# Reading a Binder Interface on a Ricin B-Type Lectin Domain

The target is a Ricin B lectin domain-containing protein from Streptosporangiaceae, and the sequence below may be one domain of it. Domains of this family are best known for binding sugars.

Target sequence: MDIPARATLINKKSGLALDIAQCDMSDGGWVIQWTPHGRTNQIFRLEPADGGYRFIAEHSGKALDVSVANQNADFAMQWSINGSPSQIWYLKEHEAGVYRLIAKHSGKVLAVANASTDPGARVVQFEQGRDENELWLLKAVL

Structures and shifts in binding alike are computed here, never measured in a laboratory.

The site is a patch of strands and loops. W30, W34 and W79 give it aromatic surface, with I20 and I32 nearby. Around them sit acidic residues (D19, D24, D27, D118), basic ones (R39, R122) and the polar Q22 and N41.

The binder is a 90-residue minibinder made of helices.

Starting binder: ISEALIDGLNSGPLSYEEDRRLTLELVEATGDDPDVQQAAEDYLRAYDDYDAAKRAGSPDEMEKHDQKMAAWLRLVAAFDRYQRRQRAAQ

Predicted structure:
């Protein structure tokens, strides 16, 4: 399947969408999973970069990023595009349309904290395992 | 049901006044459930602190943002527990 230019990302385990909480417009806005609704804080533009992609939240124009602070190094956030490898994600297909997103800077995968299936659970980078919480269906948005 | 209320809290950059109104409406919809009410009070205090820090350009603005967001997620969790209790009681 071709990589879409714009997508919602649906967690394989929970069925919930990658979401910028409260449609936050600021750097450091939190990334959670939430009930899919297709509004712009759940739509990401995939911008090719360095063999992978930046995932740009449509409502804010900010990139899916990971905090590099010590205690918060694993939490995903949105951040102004800055060229950092923490904003570049490699897509590794698990099955048709379902991917692991691998952060360039860390080699870790995008996953849901504690493998939660609840709305509001924070999204993290985490060591790759075998649980479906690290698998994301990329649903094209035209 | 109250899924629309909780989704409304996630639906936009809301002013403090708009968020407060929706948050209190959520509490009321639960019949003032004590767990939800306490989490809502904590959230609104954290939001007020963040809003003040943002207006002032305070150096702790990011810390207050994170405290607001943590409190919001605790409110979401409290509401989820309330709903599970309601389903279990039917």
């Amino acid at each position: 399947m071709d990589i879409p230019a714009r997508a919602t990302l649906i967690n394989k385990k929970s069925g919930l969408a990658l979401d910028i909480a409260q449609c936050d417009m600021s750097d450091g806005g939190w990334v959670i999973q939430w009930t899919p609704h297709g509004r712009t804080n759940q739509i990401f533009r995939l911008e090719p970069a360095d063999g992978g992609y930046r995932f740009i939240a449509e409502h804010s124009g900010k990139a899916l990023d990971v905090s590099v602070a010590n205690q918060n190094a694993d939490f995903a956030m949105q951040w102004s595009i800055n060229g950092s490898p923490s904003q570049i994600w490699y897509l590794k297909e698990h099955e048709a349309g379902v991917y692991r997103l691998i952060a360039k800077h860390s080699g870790k995968v995008l996953a849901v904290a504690n493998a939660s299936t609840d709305p509001g659970a924070r999204v993290v980078q985490f060591e790759q395992g075998r649980d479906e919480n690290e698998l994301w269906l990329l649903k094209a948005v035209l | 049901i109250s899924e629309a209320l909780i989704d409304g809290l996630n639906s936009g950059p809301l002013s403090y006044e708009e968020d407060r109104r929706l948050t209190l409406e959520l509490v009321e919809a639960t019949g003032d459930d004590p767990d939800v009410q306490q989490a809502a009070e904590d959230y609104l205090r954290a939001y007020d602190d963040y809003d003040a820090a943002k207006r002032a350009g305070s150096p702790d603005e990011m810390e207050k943002h994170d405290q607001k967001m943590a409190a919001w997620l605790r409110l979401v969790a409290a509401f989820d527990r309330y709903q599970r209790r309601q389903r279990a009681a039917q």

Two of its helices do most of the work. On helix 1, D7 and N10 meet the target's W34. On helix 4, D66, A70 and L73 lie against W30, M62 meets W79, and R84 pairs with D118. From helix 3, Y43 hydrogen-bonds to Q22.

Each design below edits the working design, which is replaced only when the prediction improves. Try to answer each question before reading on.

## Helix 4, from W30 to D118

Start with three edits along helix 4: M69S + D80N + R84K. In which direction do they shift affinity for the target? Upward, by prediction, so all three are carried forward. S69 still rests against the target's W30 but gives up M69's contact with Q22. K84 keeps the salt bridge to D118. At position 80, an acid that sat near the acidic D118 becomes an asparagine that hydrogen-bonds to the backbone of P119. Relief from that like charge may help, though the edits were not tested apart.

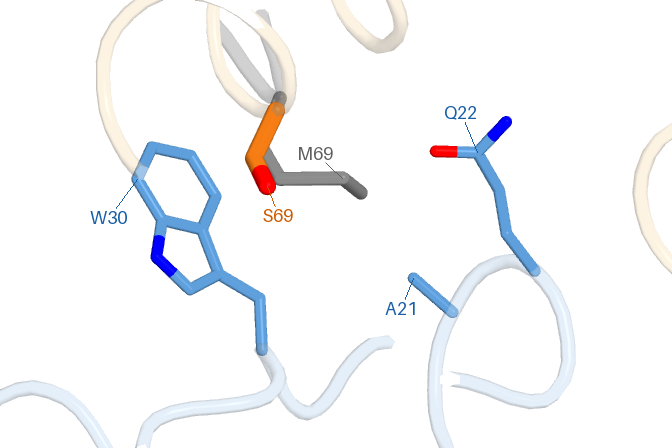
Close-up of M69S, with the old side chain in gray, the new one in orange and the target's A21, Q22 and W30 in blue. Only one of the repeated predictions is pictured each time, with dashes for its possible hydrogen bonds; a bond that most other predictions lack is treated as absent in the text.

Now take D7Y + D66Y + A70L, one edit on helix 1 and two on helix 4. Do they favour or disfavour binding? They strongly disfavour it, the model predicts, and the working design stays. D7 loses its hydrogen bond to the target's W34, and Y7 lies against H37 instead. Y66 and L70 both still touch W30, but D66's hydrogen bond there is gone. Elsewhere, M62 loses W79. All three new side chains are larger, and the extra bulk may be hard to fit.

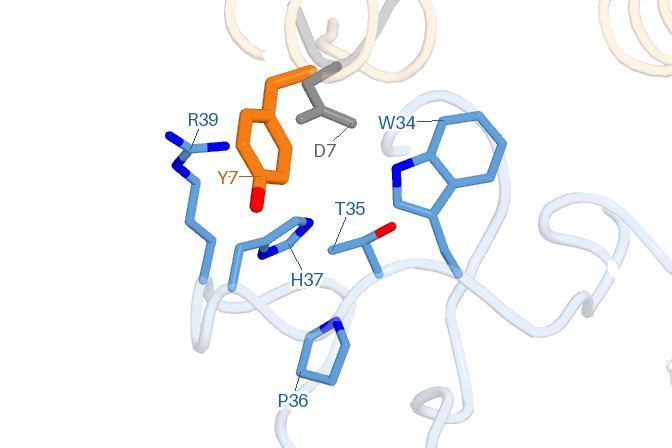
Close-up of D7Y beside the target's W34, T35, P36, H37 and R39.

## Helix 1 beside W34

Consider this statement: D7H + N10L + P13L, two edits on helix 1 and one in the loop after it, would impair recognition of the target. True? True; recognition is predicted to be impaired, and the edits are dropped. N10 hydrogen-bonds to the target's D19 and to the backbone of Q22 while resting against W34; L10 only grazes C23. H7 finds no lasting contact, and L13 touches little more than M25. Leucine's side chain cannot hydrogen-bond, which may account for part of the loss.

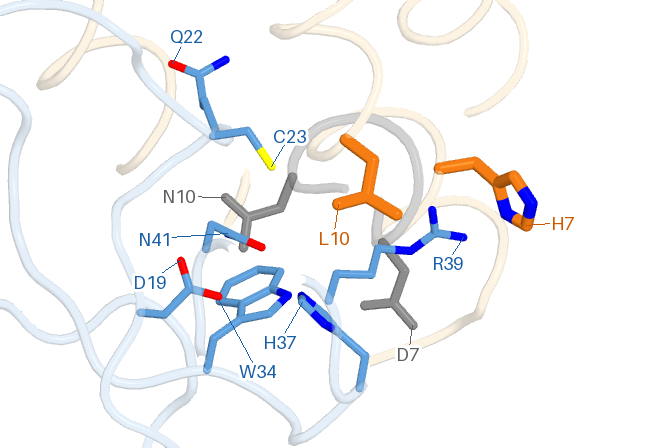
Close-up of N10L and D7H, with the target's D19, Q22, C23, W34, H37, R39 and N41.

Next come L9A + N10A on helix 1 and Y43R on helix 3. With this variant, does the binder become less sticky toward the target? Yes, much less sticky by prediction, so the working design is unchanged. R43 keeps the hydrogen bond to the target's Q22, while A9 and A10 make only glancing contacts. D7 shifts too: it trades its hydrogen bond to W34 for packing there, and ends up near D19, another acid. Alanine cannot replace N10's polar contacts, a likely part of the problem.

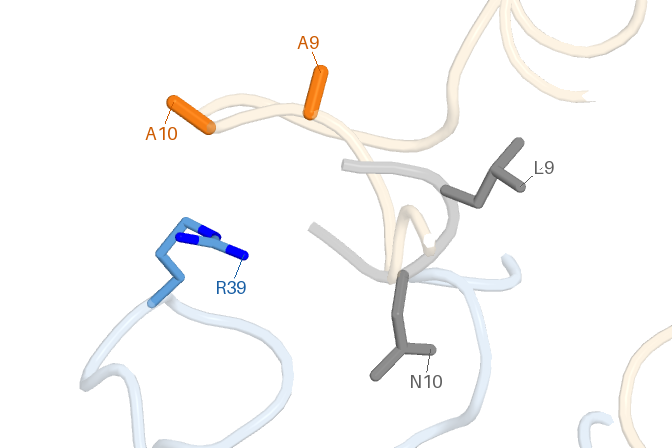
Close-up of N10A and L9A near the target's R39, with the old binder laid onto the new pose.

Staying on helix 1, does N10R + S11A reduce the binder's affinity for the target? Yes, the prediction is a reduction, and neither edit is kept. R10 loses N10's contacts with D19, Q22 and W34 and merely brushes the target's R39. A11 also brushes R39, where S11 had hydrogen-bonded. Setting a positive R10 beside a positive R39 is probably unhelpful.

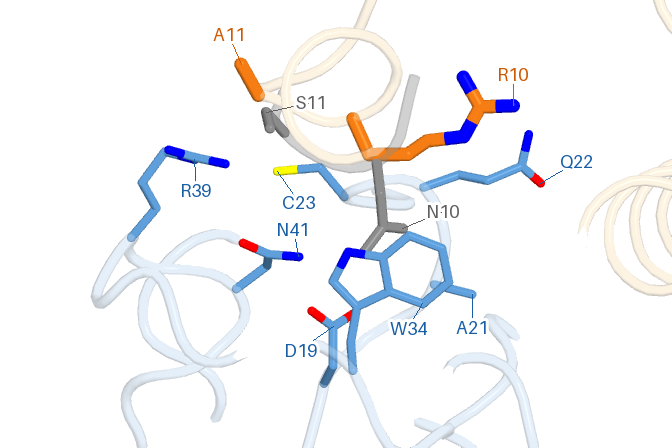
Close-up of N10R and S11A, with the target's D19, A21, Q22, C23, W34, R39 and N41.

## Both helices and the loop between

Back on helix 4, which way does S69G + K84S move affinity? Downward, according to the model, so S69 and K84 remain. G69 has only a fleeting touch on the target's W30, where S69 rested firmly. S84 reaches nothing, and the salt bridge to D118 disappears. Serine carries no charge to pair with that acid, which plausibly contributes.

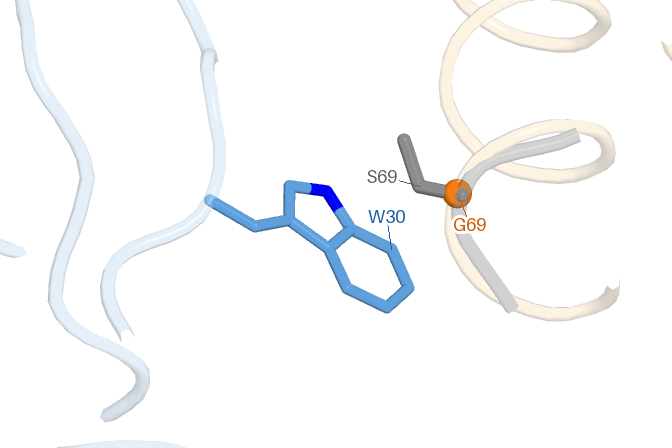
Close-up of S69G at the target's W30.

What of N10I on helix 1 with M62R + V76W on helix 4: does the trio favour binding? No, it is predicted to disfavour binding heavily, and it goes no further. I10 loses both hydrogen bonds and makes only light contacts around the target's W34. R62 skims W79 instead of lying against it. W76 still meets W34, but I6 and D7 lose their contacts with that residue. Isoleucine, like leucine, cannot supply the missing hydrogen bonds.

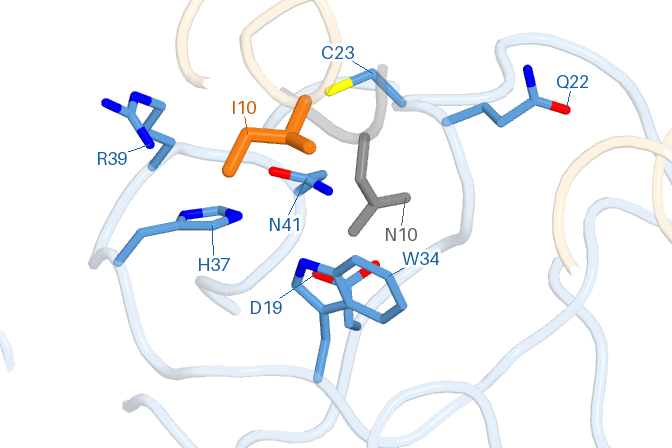
Close-up of N10I, with the target's D19, Q22, C23, W34, H37, R39 and N41.

Here is another statement to judge: P13E in the loop, D19S on helix 2 and S69P on helix 4 would together impair recognition. True, and by a wide margin in the prediction; the working design stands. E13 and S19 lose the slight contacts that P13 and D19 had. P69 still rests against the target's W30, but S11 loses R39, M62 loses W79 and K68 loses Q22. Proline fits poorly inside a helix, so P69 may disturb its surroundings.

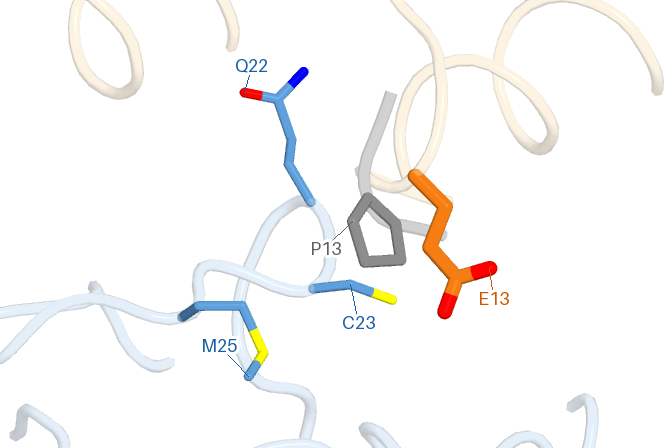
Close-up of P13E near the target's Q22, C23 and M25.

Suppose L9K on helix 1 joins A70F + L73M on helix 4. Is the binder less sticky toward the target? Yes, far less sticky as modelled, and the edits are set aside. K9 grazes Q22 as L9 did, and F70 still lies against the target's W30. M73 keeps W30 and R122 but loses I32 and G120, while D66 no longer rests against W30. Phenylalanine is much larger than alanine, so crowding near W30 is possible.

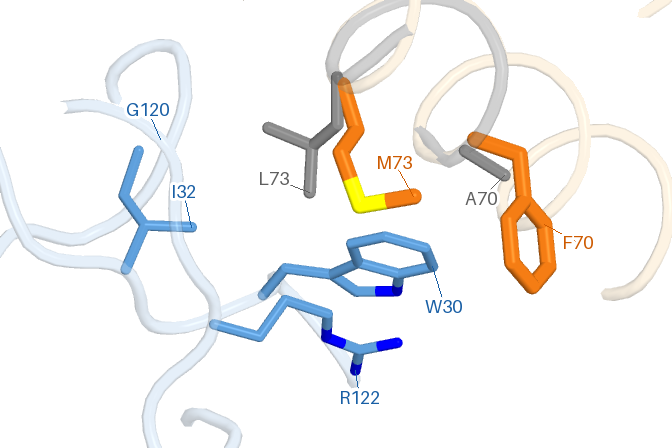
Close-up of L73M and A70F, with the target's W30, I32, G120 and R122.

## The polar corner and the loop

N10Q + L14M + E61V tests a close relative of asparagine. Does it reduce the binder's affinity? Yes, a reduction is predicted, so N10 stays. Yet Q10 keeps the hydrogen bonds to the target's D19 and the backbone of Q22, still lies against W34, and adds A21. Positions 14 and 61 touch nothing on the target before or after. The contacts do not explain this result.

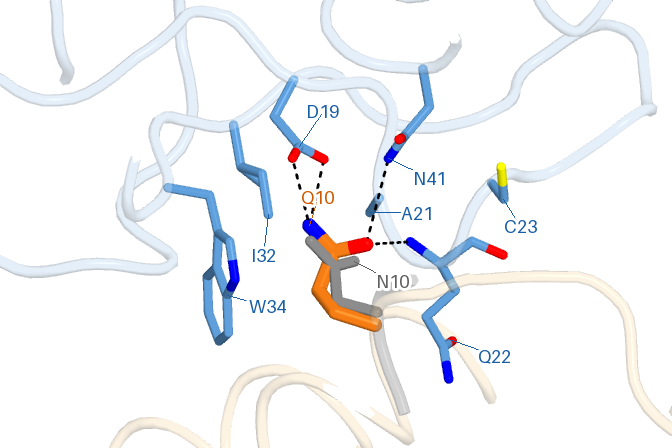
Close-up of N10Q, with the target's D19, A21, Q22, C23, I32, W34 and N41.

On helix 4, H65 hydrogen-bonds to the target's D24 and S26. Where does H65L + A70I push affinity? Sharply downward, the model expects, and neither edit survives. L65 makes no lasting contact, while I70 still rests against W30. Leucine's inability to hydrogen-bond fits the loss at D24 and S26, though A70I may matter as well.

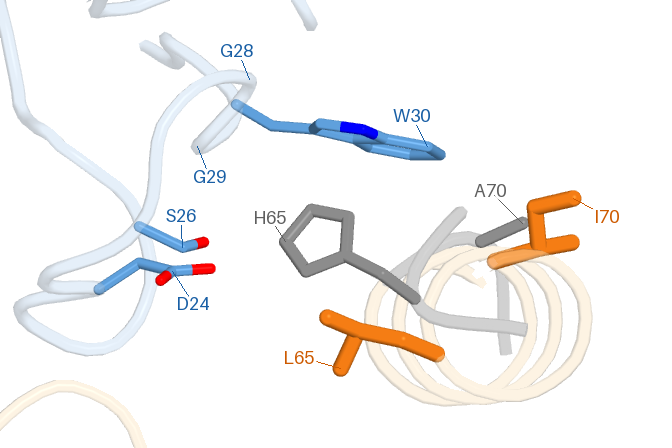
Close-up of H65L and A70I, with the target's D24, S26, G28, G29 and W30.

Does P13W in the loop, with M62K + N80I on helix 4, favour binding? It is predicted to disfavour it, and the working design remains. W13 makes only passing contacts with the target's M25, T40 and H59. K62 no longer lies firmly against W79. I80 rests on P119 but loses N80's hydrogen bond to its backbone, which isoleucine's side chain cannot make.

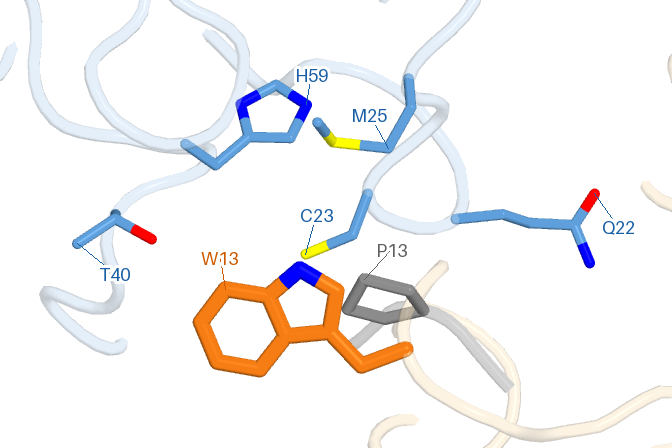
Close-up of P13W, with the target's Q22, C23, M25, T40 and H59.

Judge one more claim: I1G at the start of the chain, with G12R in the loop after helix 1, would impair recognition. Not true; recognition is predicted to improve, and both edits join the working design. Position 1 touches nothing in either version. R12 sits near the target's R39, a like charge that would not be expected to help. S11 gains contact with H37, while W72 loses I32. The contacts leave the gain largely unexplained.

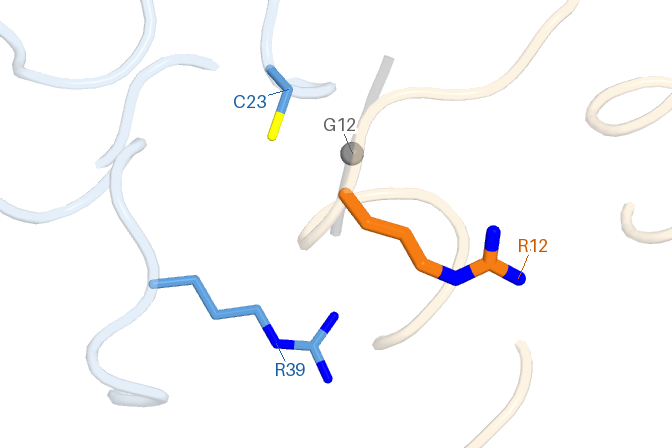
Close-up of G12R near the target's C23 and R39.

## W34 from both sides

In the new working design, N10 also makes a backbone hydrogen bond to the target's N41. With N10L + A70F, is the binder less sticky? Yes, much less so by prediction, and the pair is dropped. L10 keeps W34 but loses every hydrogen bond N10 made. F70 still meets W30, yet I6, D7 and W72 all lose contacts with W34. The lost polar contacts are again a plausible cause, with F70's bulk another.

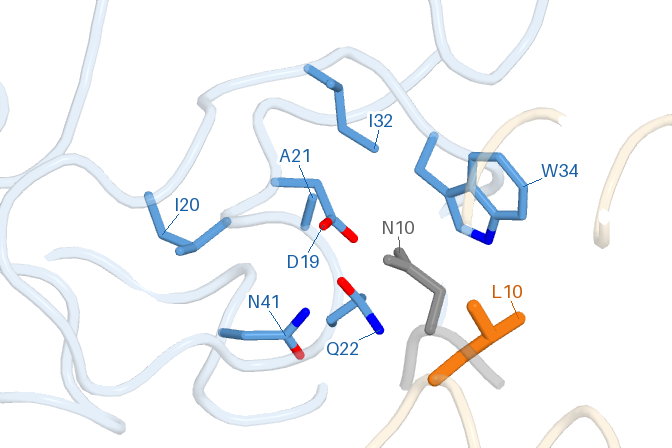
Close-up of N10L, with the target's D19, I20, A21, Q22, I32, W34 and N41.

Does N10K + R12D + W72V, spanning helix 1, the loop and helix 4, lower affinity? Yes, steeply in the prediction, so none is adopted. K10 retains only W34 from N10's contacts. D12 makes light contacts near the target's R39. V72 keeps Q22 but loses W34, perhaps because valine is so much smaller than tryptophan. The salt bridge from K84 to D118 vanishes too.

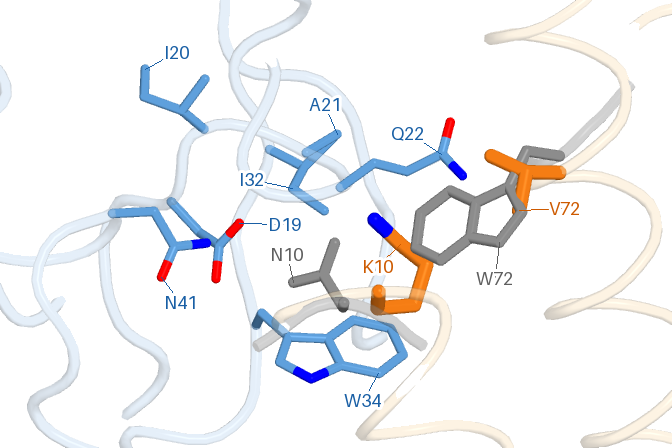
Close-up of N10K and W72V, with the target's D19, I20, A21, Q22, I32, W34 and N41.

Three helix 4 edits follow: M62W + H65N + V76T. In which direction does affinity go? Downward, as computed, and the working design holds. N65 keeps the hydrogen bond to the target's D24, and T76 still rests against W34. W62, however, makes no lasting contact, so M62's hold on W79 is lost; this may contribute. D66 also stops resting against W30.

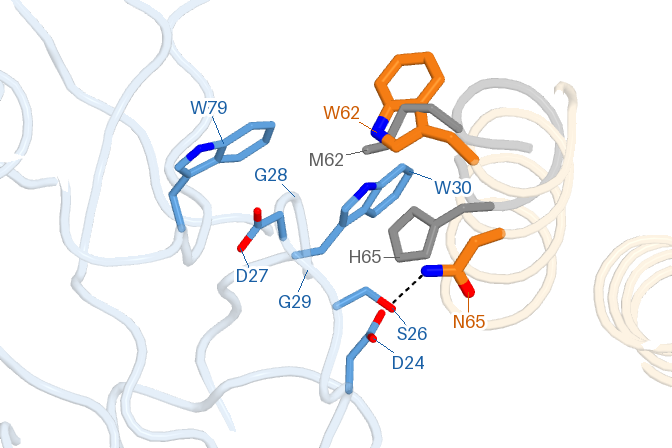
Close-up of H65N and M62W, with the target's D24, S26, D27, G28, G29, W30 and W79.

Do N10S + S11D on helix 1 and S69M on helix 4 favour binding? They are predicted to disfavour it strongly, and are not kept. S10 and D11 only skim the target, and D7 loses its hydrogen bond to W34. M69 regains Q22 alongside W30, without rescuing the design. Serine is polar but shorter than asparagine, so reach may be the issue at position 10.

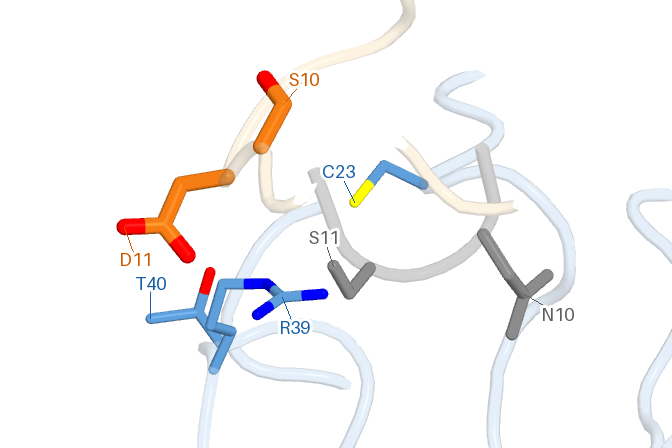
Close-up of N10S and S11D near the target's C23, R39 and T40, with the old binder laid onto the new pose.

Finally, would N10G on helix 1 with V76Y on helix 4 impair recognition? True, severely so in the prediction, and both are rejected. G10 keeps the backbone hydrogen bond to N41, but with no side chain it loses D19, Q22 and W34. Y76 still lies against the target's W34, while I6 and D7 lose their contacts there.

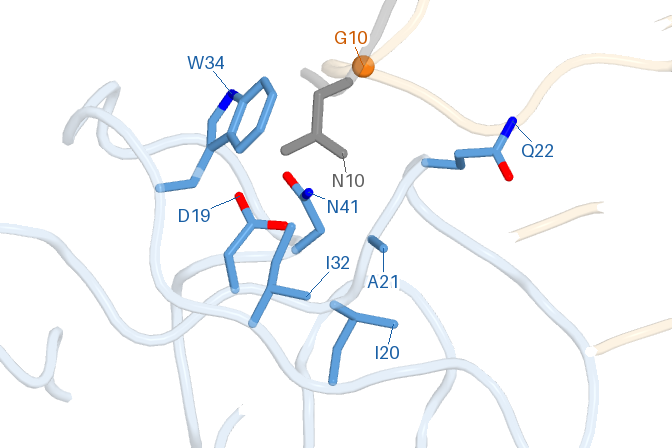
Close-up of N10G, with the target's D19, I20, A21, Q22, I32, W34 and N41.

The best design overall is therefore the one that took up I1G + G12R on top of M69S + D80N + R84K. It is predicted to bind far better than the starting binder.

Final binder: GSEALIDGLNSRPLSYEEDRRLTLELVEATGDDPDVQQAAEDYLRAYDDYDAAKRAGSPDEMEKHDQKSAAWLRLVAAFNRYQKRQRAAQ

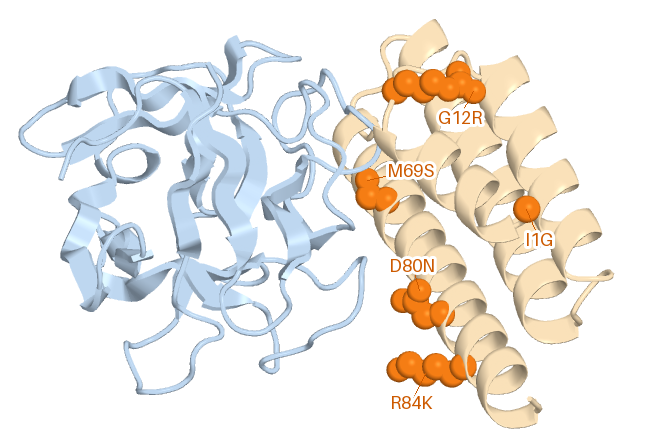
The whole final complex, with the target in pale blue, the binder in pale orange and the side chains that differ from the start as orange spheres.

## What this target wants from a binder

The predictions favor a polar corner on helix 1. Asparagine at position 10 joins D19, Q22 and W34, and every design that replaced it fell. Hydrophobic, charged and smaller side chains all lost contacts; glutamine kept them and still fell, so contacts are not the whole story. D7 belongs beside W34, and both replacements tried there came in losing designs.

On helix 4, they favor a small residue at 70. Leucine, isoleucine and phenylalanine all kept W30, yet their designs fell far, always with other edits present. Serine at 69 looks suitable, while M62 suits W79 better than arginine, lysine or tryptophan. Broad hydrophobic contact from W72 and L73 seems worth keeping, as does a hydrogen-bonding side chain at 65 for D24.

Near D118, a positive charge at 84 and a neutral, polar asparagine at 80 make chemical sense. R12 came with a gain, but its reason remains open. Most edits were tested in company, so these are leanings rather than rules. The main things to avoid are greasy or oversized replacements at polar positions, bulk at 70, and acids facing D118.